Swapping side chains on a minibinder for a YbaB/EbfC protein

The target was a YbaB/EbfC DNA-binding family protein from Glycomyces: MDAVNGFPPDIEAFRFEPPDDYEEKLQQGYELLEFWPHDEMYENDKAVLDMTPSRAAIEAVNADLERAQELIREMQQARYRGQDEYGTSMVTMNFAGEMIGLEFSTDAVRMGNRELGEAIREAWQYAKEAQLEDTDRLNRIAGGMGGGVR

The starting design was a 73-residue minibinder: MVLRLLAEFLSALAKAAKENNDDSIREAFEVYLKVKKKLREAGGYDGVVDFVDRYFPLFLFFIIDNDDDDDDD

The two are predicted to dock like this:
């Protein structure tokens, strides 16, 4: 799917919703398994049950997922602006460091090409500094996600 | 970089959940491997790698189980 206007296109991910009797059904599975001899089939079926996550593990994954989605939305909405000293140009930059806006004051029409180019470069530099600083902050927060929960 | 990798990962899984076909699931698995590799190469993101490693198998388990399809041996 081409996401021409959005980047990334969709972060609505699968959310795990165990039923109220989840633990009871899992216990029933283990009880049924013990009616049979401990052969290779038993070991395979037991391995499947052992891989089934607890409600607590599911809730921990859901919390981490929710946090990741919040940070991604903040990244997608982030805008960083910079201006030259005289305010003749304003650059707007997104989280990826892409220039997505360039605006000029009415005085810009009277500037020579060299002066205007220097104003744009200055505006860009300020926007980039803001972008780098906030990107570093958001990625540090993201780097701490899930680290203390096992 | 970490948030972009997470966004790419979640987007691929969302696509796989909607389309629920072999091609989209295979693509999601390839994105999972790529994202995990890049996070490990960057270093210091063990918690994020742990999240990705817990979420992806759980996602596959539920999406395949919810299809109610029998394996054809």
């Amino acid at each position: 799917m081409d996401a021409v206007n959005g980047f990334p296109p969709d972060i609505e991910a699968f959310r795990f919703e165990p039923p109220d009797d989840y633990e009871e059904k899992l216990q029933q599975g283990y009880e049924l398994l013990e009616f049979w001899p401990h052969d290779e089939m038993y070991e395979n079926d037991k391995a499947v049950l052992d891989m089934t996550p607890s409600r607590a593990a599911i809730e921990a994954v859901n919390a981490d997922l929710e946090r990741a989605q919040e940070l991604i939305r903040e990244m997608q909405q982030a805008r960083y602006r910079g201006q030259d000293e005289y305010g003749t140009s304003m650059v707007t930059m997104n989280f990826a460091g892409e220039m997505i806006g360039l605006e000029f004051s009415t005085d810009a029409v009277r500037m020579g090409n060299r002066e205007l180019g220097e104003a744009i470069r200055e505006a860009w530099q300020y926007a980039k500094e803001a972008q780098l600083e906030d990107t570093d902050r958001l990625n540090r927060i993201a780097g701490g996600m899930g680290g203390g929960v096992r | 970089m970490v948030l972009r990798l997470l966004a790419e990962f979640l987007s691929a899984l969302a696509k796989a959940a909607k389309e629920n076909n072999d091609d989209s699931i295979r693509e999601a698995f390839e994105v999972y491997l790529k994202v995990k590799k890049k996070l490990r190469e960057a270093g210091g993101y063990d918690g994020v790698v742990d999240f990705v490693d817990r979420y992806f198998p759980l996602f596959l388990f539920f999406i395949i189980d919810n299809d109610d399809d029998d394996d054809d041996d």

The binder met the target mainly through its first and third helices. They covered a largely hydrophobic helical face carrying the target's V61, L65, L71, I72 and M75, flanked by a loop around A13 and F14 and by the stretch from L138 to M145. Every structure and outcome here came from computational prediction, and none was confirmed by experiment.

Trial 1, A7V/Y55R/L58I/F59L, was predicted to impair binding severely. No reliable pose emerged, so the new contacts were unknown. The binder's Y55 had lain against the target's A13, V61 and L65 while hydrogen bonding to the backbone of F14. Arginine put a charge into that greasy patch, a plausible cause, though the other swaps also altered packing residues.

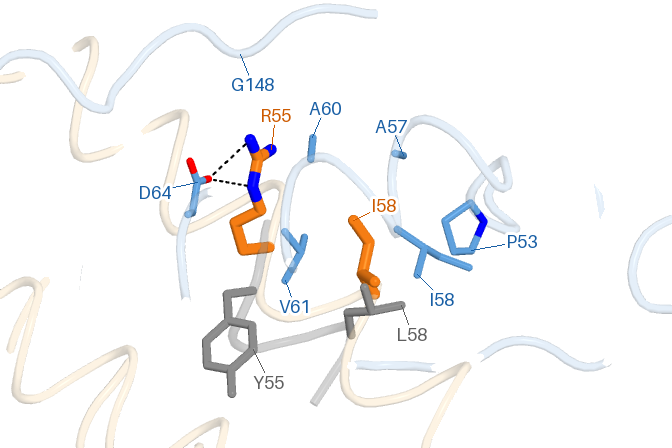
Y55R and L58I near the target's P53, I58 and V61, with old side chains gray, new ones orange and target residues blue. The close-ups each come from a single predicted structure, whose polar contacts are dashed; the text goes by what most predictions agree on, which may be fewer bonds.

In trial 2, F51A/Y55L/F62W came out behind the start in the prediction. The binder's F51 had spanned the target's D64, L65 and M145, whereas alanine only grazed D64. Leucine at 55 touched the target's F16 and V61 but lacked the hydroxyl to bond to F14, and tryptophan at 62 traded F14 for F16 and P18. The new contacts apparently did not make up for the lost rings at 51 and 55.

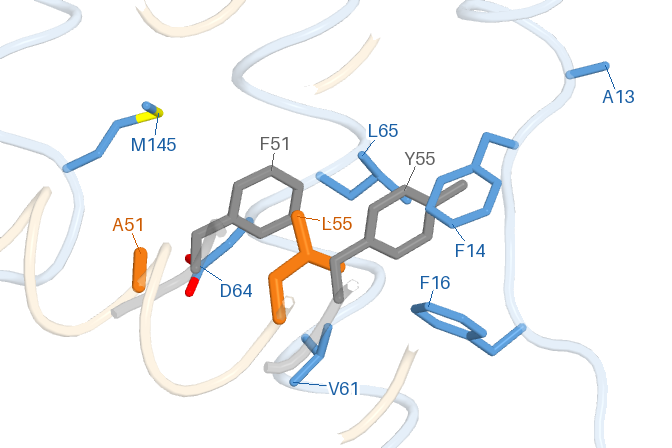
Y55L and F51A beside the target's F14, V61, D64, L65 and M145.

Trial 3 made R4F/L60P/I64R and was predicted to bind far more weakly, with no dependable pose. The binder's R4 had rested on the target's F7 and F95, while its L60 and I64 had no steady contact. Proline lacks the backbone NH that a helix needs, so L60P may have distorted the third helix.

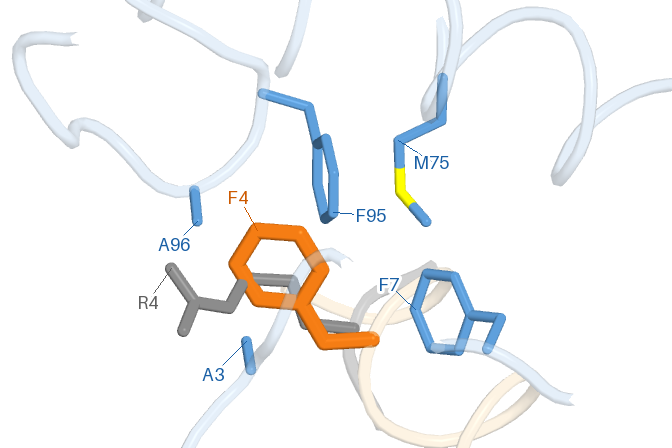
R4F near the target's F7, M75 and F95.

With L10S/K18S/F59R, trial 4 fell far behind in the prediction and could not be placed with confidence. The binder's L10 had packed against the target's A13 and L65, its K18 had paired with D10, and its F59 had touched F14. Losing two hydrophobic side chains and a salt bridge together left several possible causes.

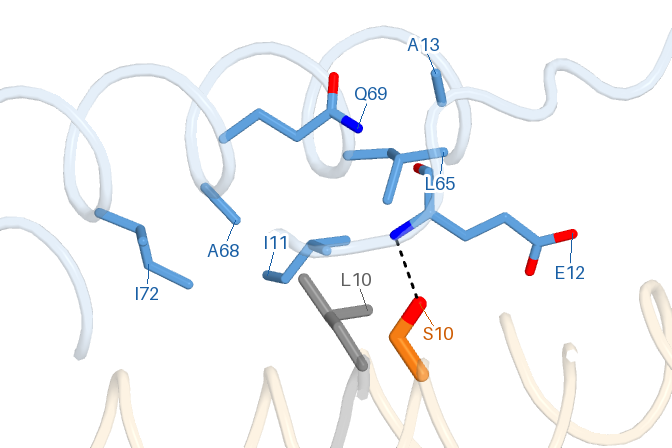
L10S among the target's I11, A13, L65 and I72.

Trial 5, L6Q/F51M/Y55R/L58F, was also predicted to impair binding heavily, leaving the pose uncertain. The binder's L6 and F51 had shared the target's M145, and its L58 had touched P53. Glutamine at 6 and arginine at 55 probably suited their nonpolar surroundings poorly.

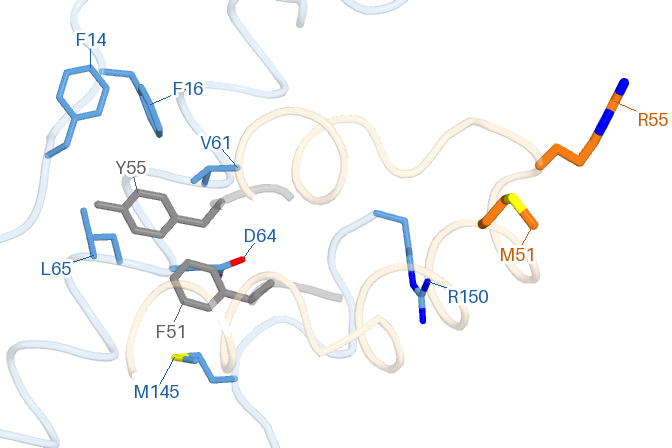
Y55R and F51M, laid onto the earlier design's pose, near the target's F14, V61, L65 and M145.

Trial 6, A7Y/F62H/I64R/D69N, was predicted to improve binding and became the best design so far, with all four swaps carried forward. Alanine at binder position 7 had reached only the target's I72, whereas tyrosine extended to I11 and Q76 as well. Histidine at 62 kept the contact with the target's F14, and the binder's R64 and N69 stayed clear. The larger ring at 7 was the most visible gain, but it was not tested alone. The salt bridge from the binder's K18 to the target's D10 disappeared, so it was evidently dispensable.

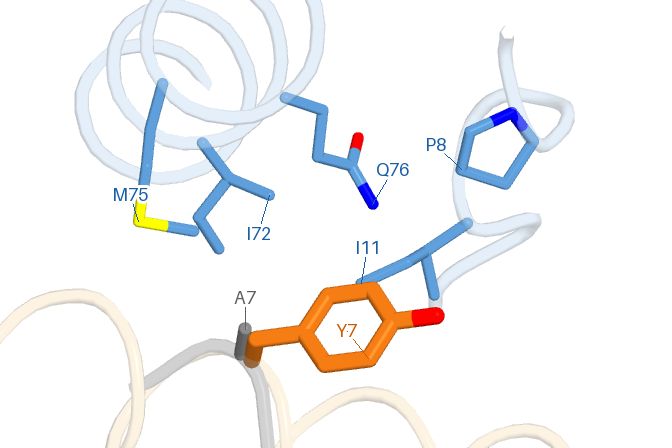
A7Y beside the target's I11, I72, M75 and Q76.

In trial 7, V2E/L3V/R54W was predicted to bind more weakly than that design. Glutamate at 2 added a hydrogen bond to the target's N139, but the shorter valine at 3 lost both A142 and its backbone bond to N139. Tryptophan at 54 spread over the target's P53, A57 and V61 while giving up the salt bridge to D64. Either loss could have outweighed the gains.

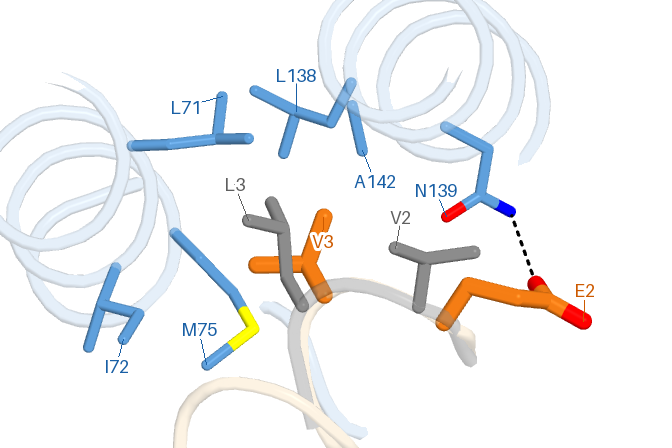
L3V and V2E near the target's L71, M75, L138, N139 and A142.

Trial 8, M1R/Y7R/L58E, came out far behind in the prediction, without a trustworthy pose. The binder's M1 had bonded to the target's N139 through its backbone, which arginine could also do. The likelier trouble was charge at 7, by the target's I11 and I72, and at 58, where leucine now sat against F16, I58 and V61.

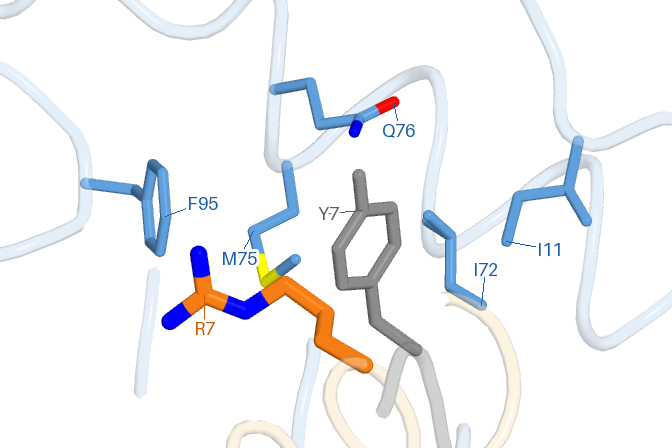
Y7R, laid onto the earlier design's pose, near the target's I11, I72 and Q76.

For trial 9, L3F/G47A/R54Q/L58M, the prediction was much weaker binding and an unresolved pose. The binder's L3 had fitted among the target's L71, M75, L138 and A142, where a ring may have been too bulky. Glutamine at 54 also removed the charge that paired with the target's D64, and the swaps at 47 and 58 further clouded the cause.

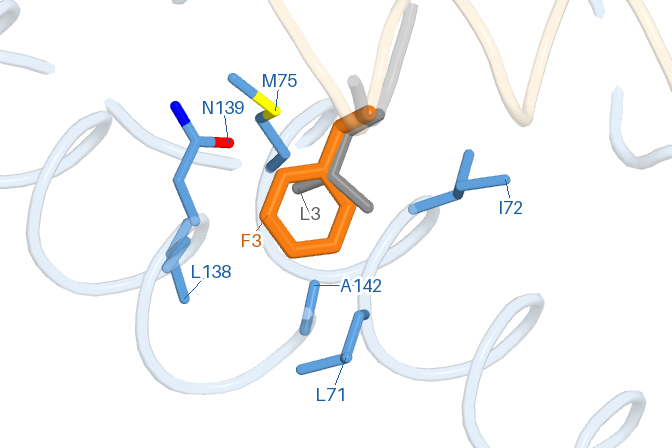
L3F among the target's L71, M75, L138 and A142.

Trial 10, R4F/Y7A/H62Y, left predicted binding about unchanged and was not carried forward. Phenylalanine at 4 met the target's F7, M75 and F95, where arginine had touched F95 and A96. Alanine at 7 retreated to the target's I72 alone, and tyrosine at 62 stayed on F14. The backbone bonds from binder residues 2 and 3 to the target's N139 were lost, so the new packing may have offset the losses. R4F was thus tolerable here, pointing further toward the proline in trial 3.

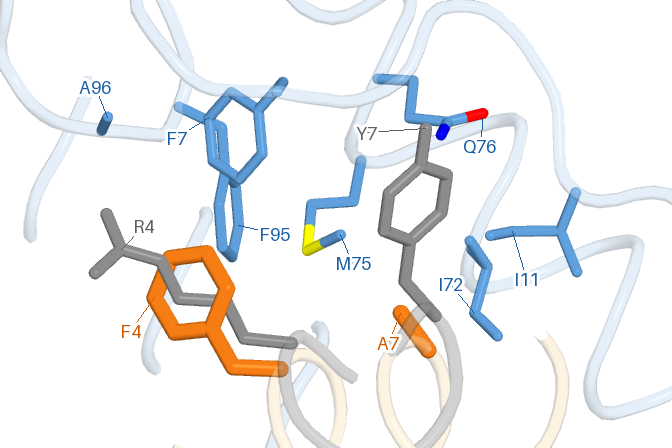
Y7A and R4F near the target's F7, I72, M75 and F95.

Trial 11, V2K/L3I/L6M/L58R, was predicted to impair binding sharply and gave no reliable placement. Three swaps reshaped the start of the binder's first helix, including the close-fitting L3. The fourth put arginine against the target's F16, I58 and V61, an unpromising place for a charge of either sign.

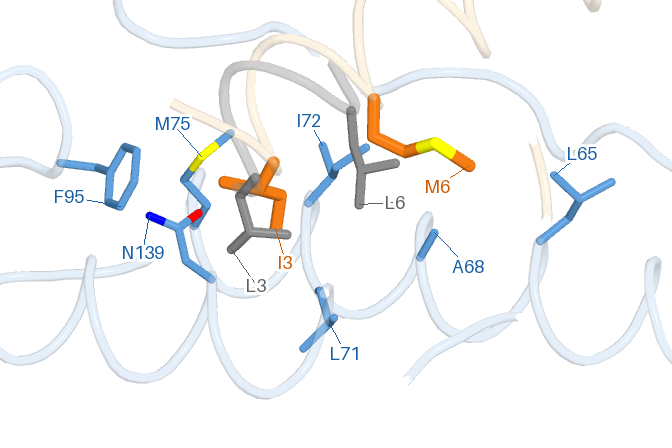
L3I and L6M near the target's A68, L71, I72 and M75.

In trial 12, L6W/Y7Q/D50N/F59I came out far behind in the prediction, and the binder shifted. Leucine at 6 had only brushed the target, while tryptophan pressed against its A68, L71, I72, L138 and A142. The binder's L3 lost L71 and L138, suggesting that the indole had displaced it. Glutamine at 7 hydrogen bonded to the target's Q76 but left I11, and positions 50 and 59 lost their faint contacts. Extra packing at one position did not mean a better interface.

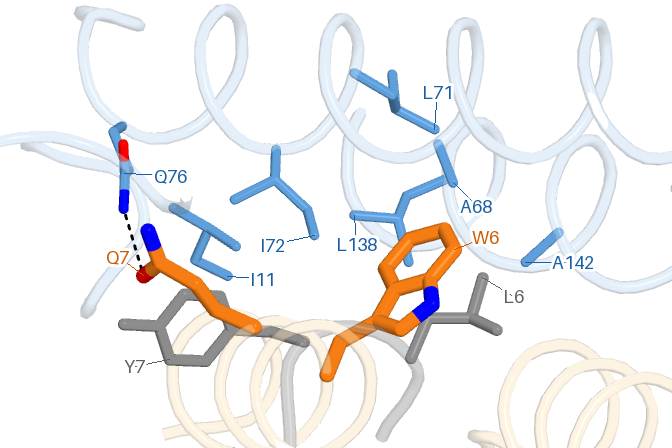
Y7Q and L6W beside the target's A68, L71, I72, Q76 and L138.

Trial 13, L6V/A14G/Y55I, was predicted to bind more weakly. Valine at 6 settled on the target's M145, and glycine at 14 lost a light touch on the target loop. Isoleucine at 55 reached only the target's F16, giving up V61, L65 and the hydrogen bond to F14. As in trial 2, hydrophobicity alone seemed unable to replace this tyrosine.

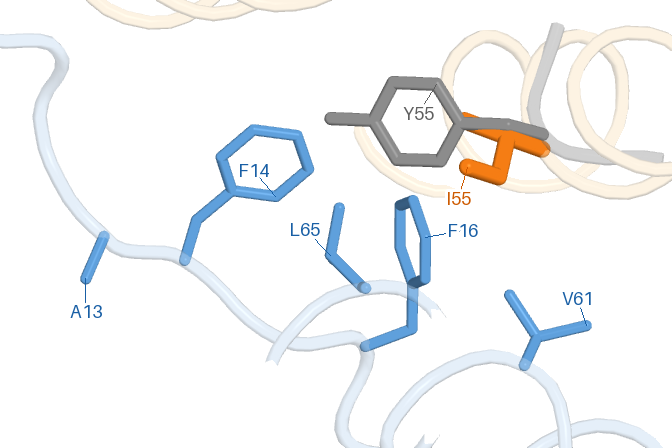
Y55I near the target's F14, F16, V61 and L65.

R4M/D50Q/F51V, in trial 14, came out behind in the prediction. Methionine at 4 packed against the target's M75 and F95, and glutamine at 50 gained a hydrogen bond to the backbone of G147. Valine at 51, however, kept only the target's D64 and lost V61, L65 and M145. That echoed F51A and suggested that this position needed a large side chain.

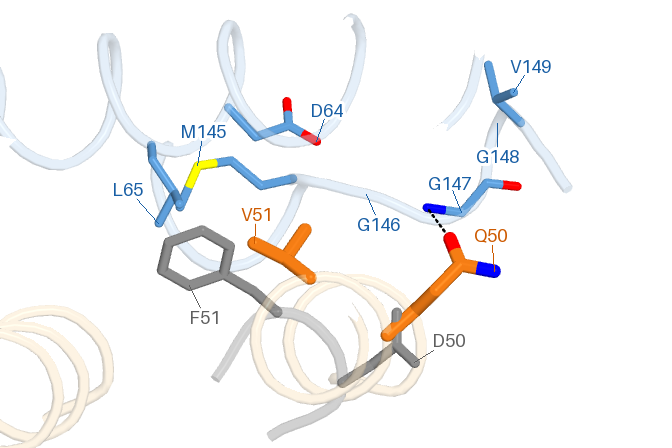
F51V and D50Q near the target's D64, L65, M145 and G147.

Trial 15, Y55E/F59Y/F61Y, was predicted to impair binding greatly, with no credible pose. The binder's F59 and F61, by the target's F14 and P53 respectively, each gained only a hydroxyl. Glutamate at 55 was the more drastic change, replacing a ring with a carboxylate beside the target's V61 and L65.

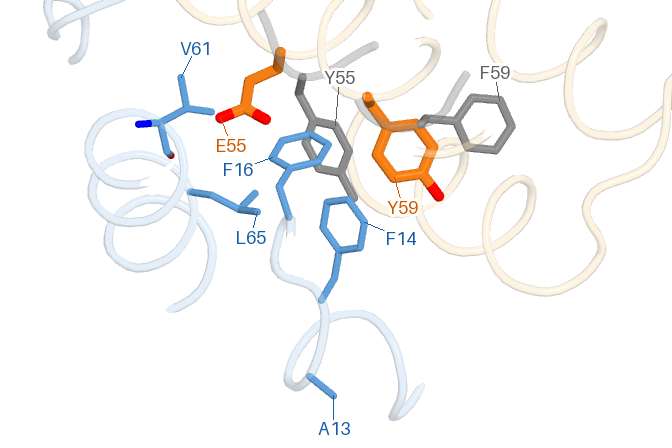
Y55E and F59Y near the target's F14, F16, V61 and L65.

In trial 16, L10I/L13V/D50S was predicted to bind more tightly, and it became the best design so far. Isoleucine at 10 kept the target's I11 and L65 and added A13. Valine at 13 touched the target's F14, where leucine had made no steady contact, and serine at 50 stood clear of the target. The binder's A14 and F61 also picked up the target's A13 and F16, respectively. A snugger fit against that loop was a reasonable explanation, though no swap was isolated.

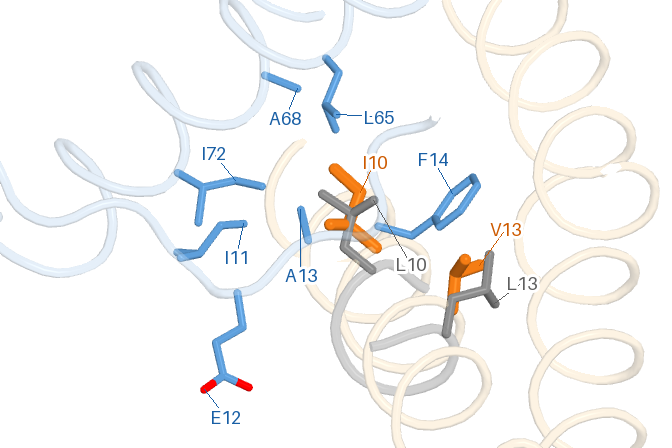
L10I and L13V beside the target's I11, A13, F14 and L65.

Trial 17, V2I/D46F/G47S/Y55E, fell far behind the trial 16 design in the prediction, and its pose was indeterminate. The binder's V2 had met the target's N139, and its D46 and G47 had skimmed the glycine-rich tail. Y55E again removed the ring and hydroxyl that held the target's F14, making it the leading suspect.

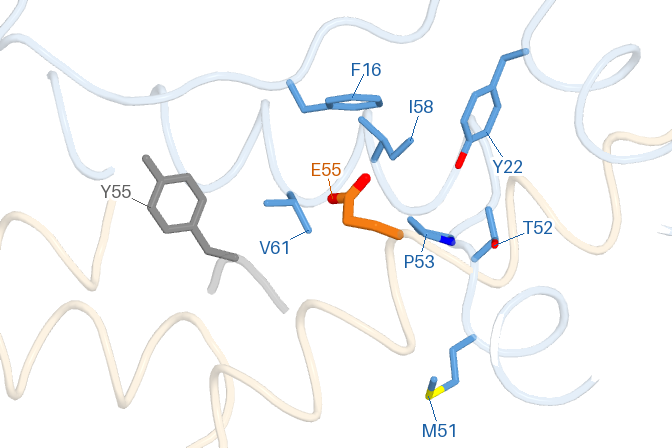
Y55E, laid onto the earlier design's pose, near the target's F16, P53, I58 and V61.

The best design overall came from trial 16 and carried A7Y/L10I/L13V/D50S/F62H/I64R/D69N. It was predicted to bind far more tightly than the start, with a confidently modelled interface.

Its sequence was: MVLRLLYEFISAVAKAAKENNDDSIREAFEVYLKVKKKLREAGGYDGVVSFVDRYFPLFLFHIRDNDDNDDDD

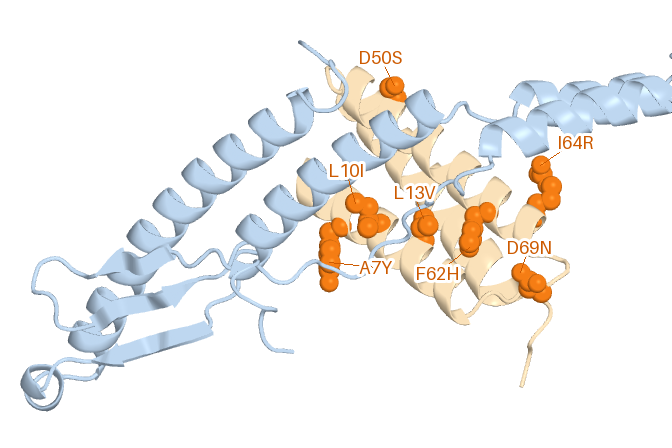
The whole final complex, with the target pale blue, the binder pale orange and the side chains that differ from the start as orange spheres.

For this target, the predictions favored a shape-matched hydrophobic surface with a few polar anchors, although grouped swaps made each preference an inference. On the binder's first helix, they favored leucine at 3 among the target's L71, M75, L138 and A142, with the nearby backbone bonding to N139. A modest aliphatic residue suited 6, tyrosine or alanine suited 7, and isoleucine at 10 with valine at 13 fitted the target loop from I11 to F14.

On the third helix, they favored phenylalanine at 51 against the target's L65 and M145, arginine at 54 paired with D64, tyrosine at 55 bonding to the F14 backbone, and leucine at 58 against F16, I58 and V61. Binder positions 4 and 62 were more forgiving. The predictions weighed against charges at 7, 55 and 58, smaller residues at 51, bulky rings at 3 or 6, and proline within the third helix.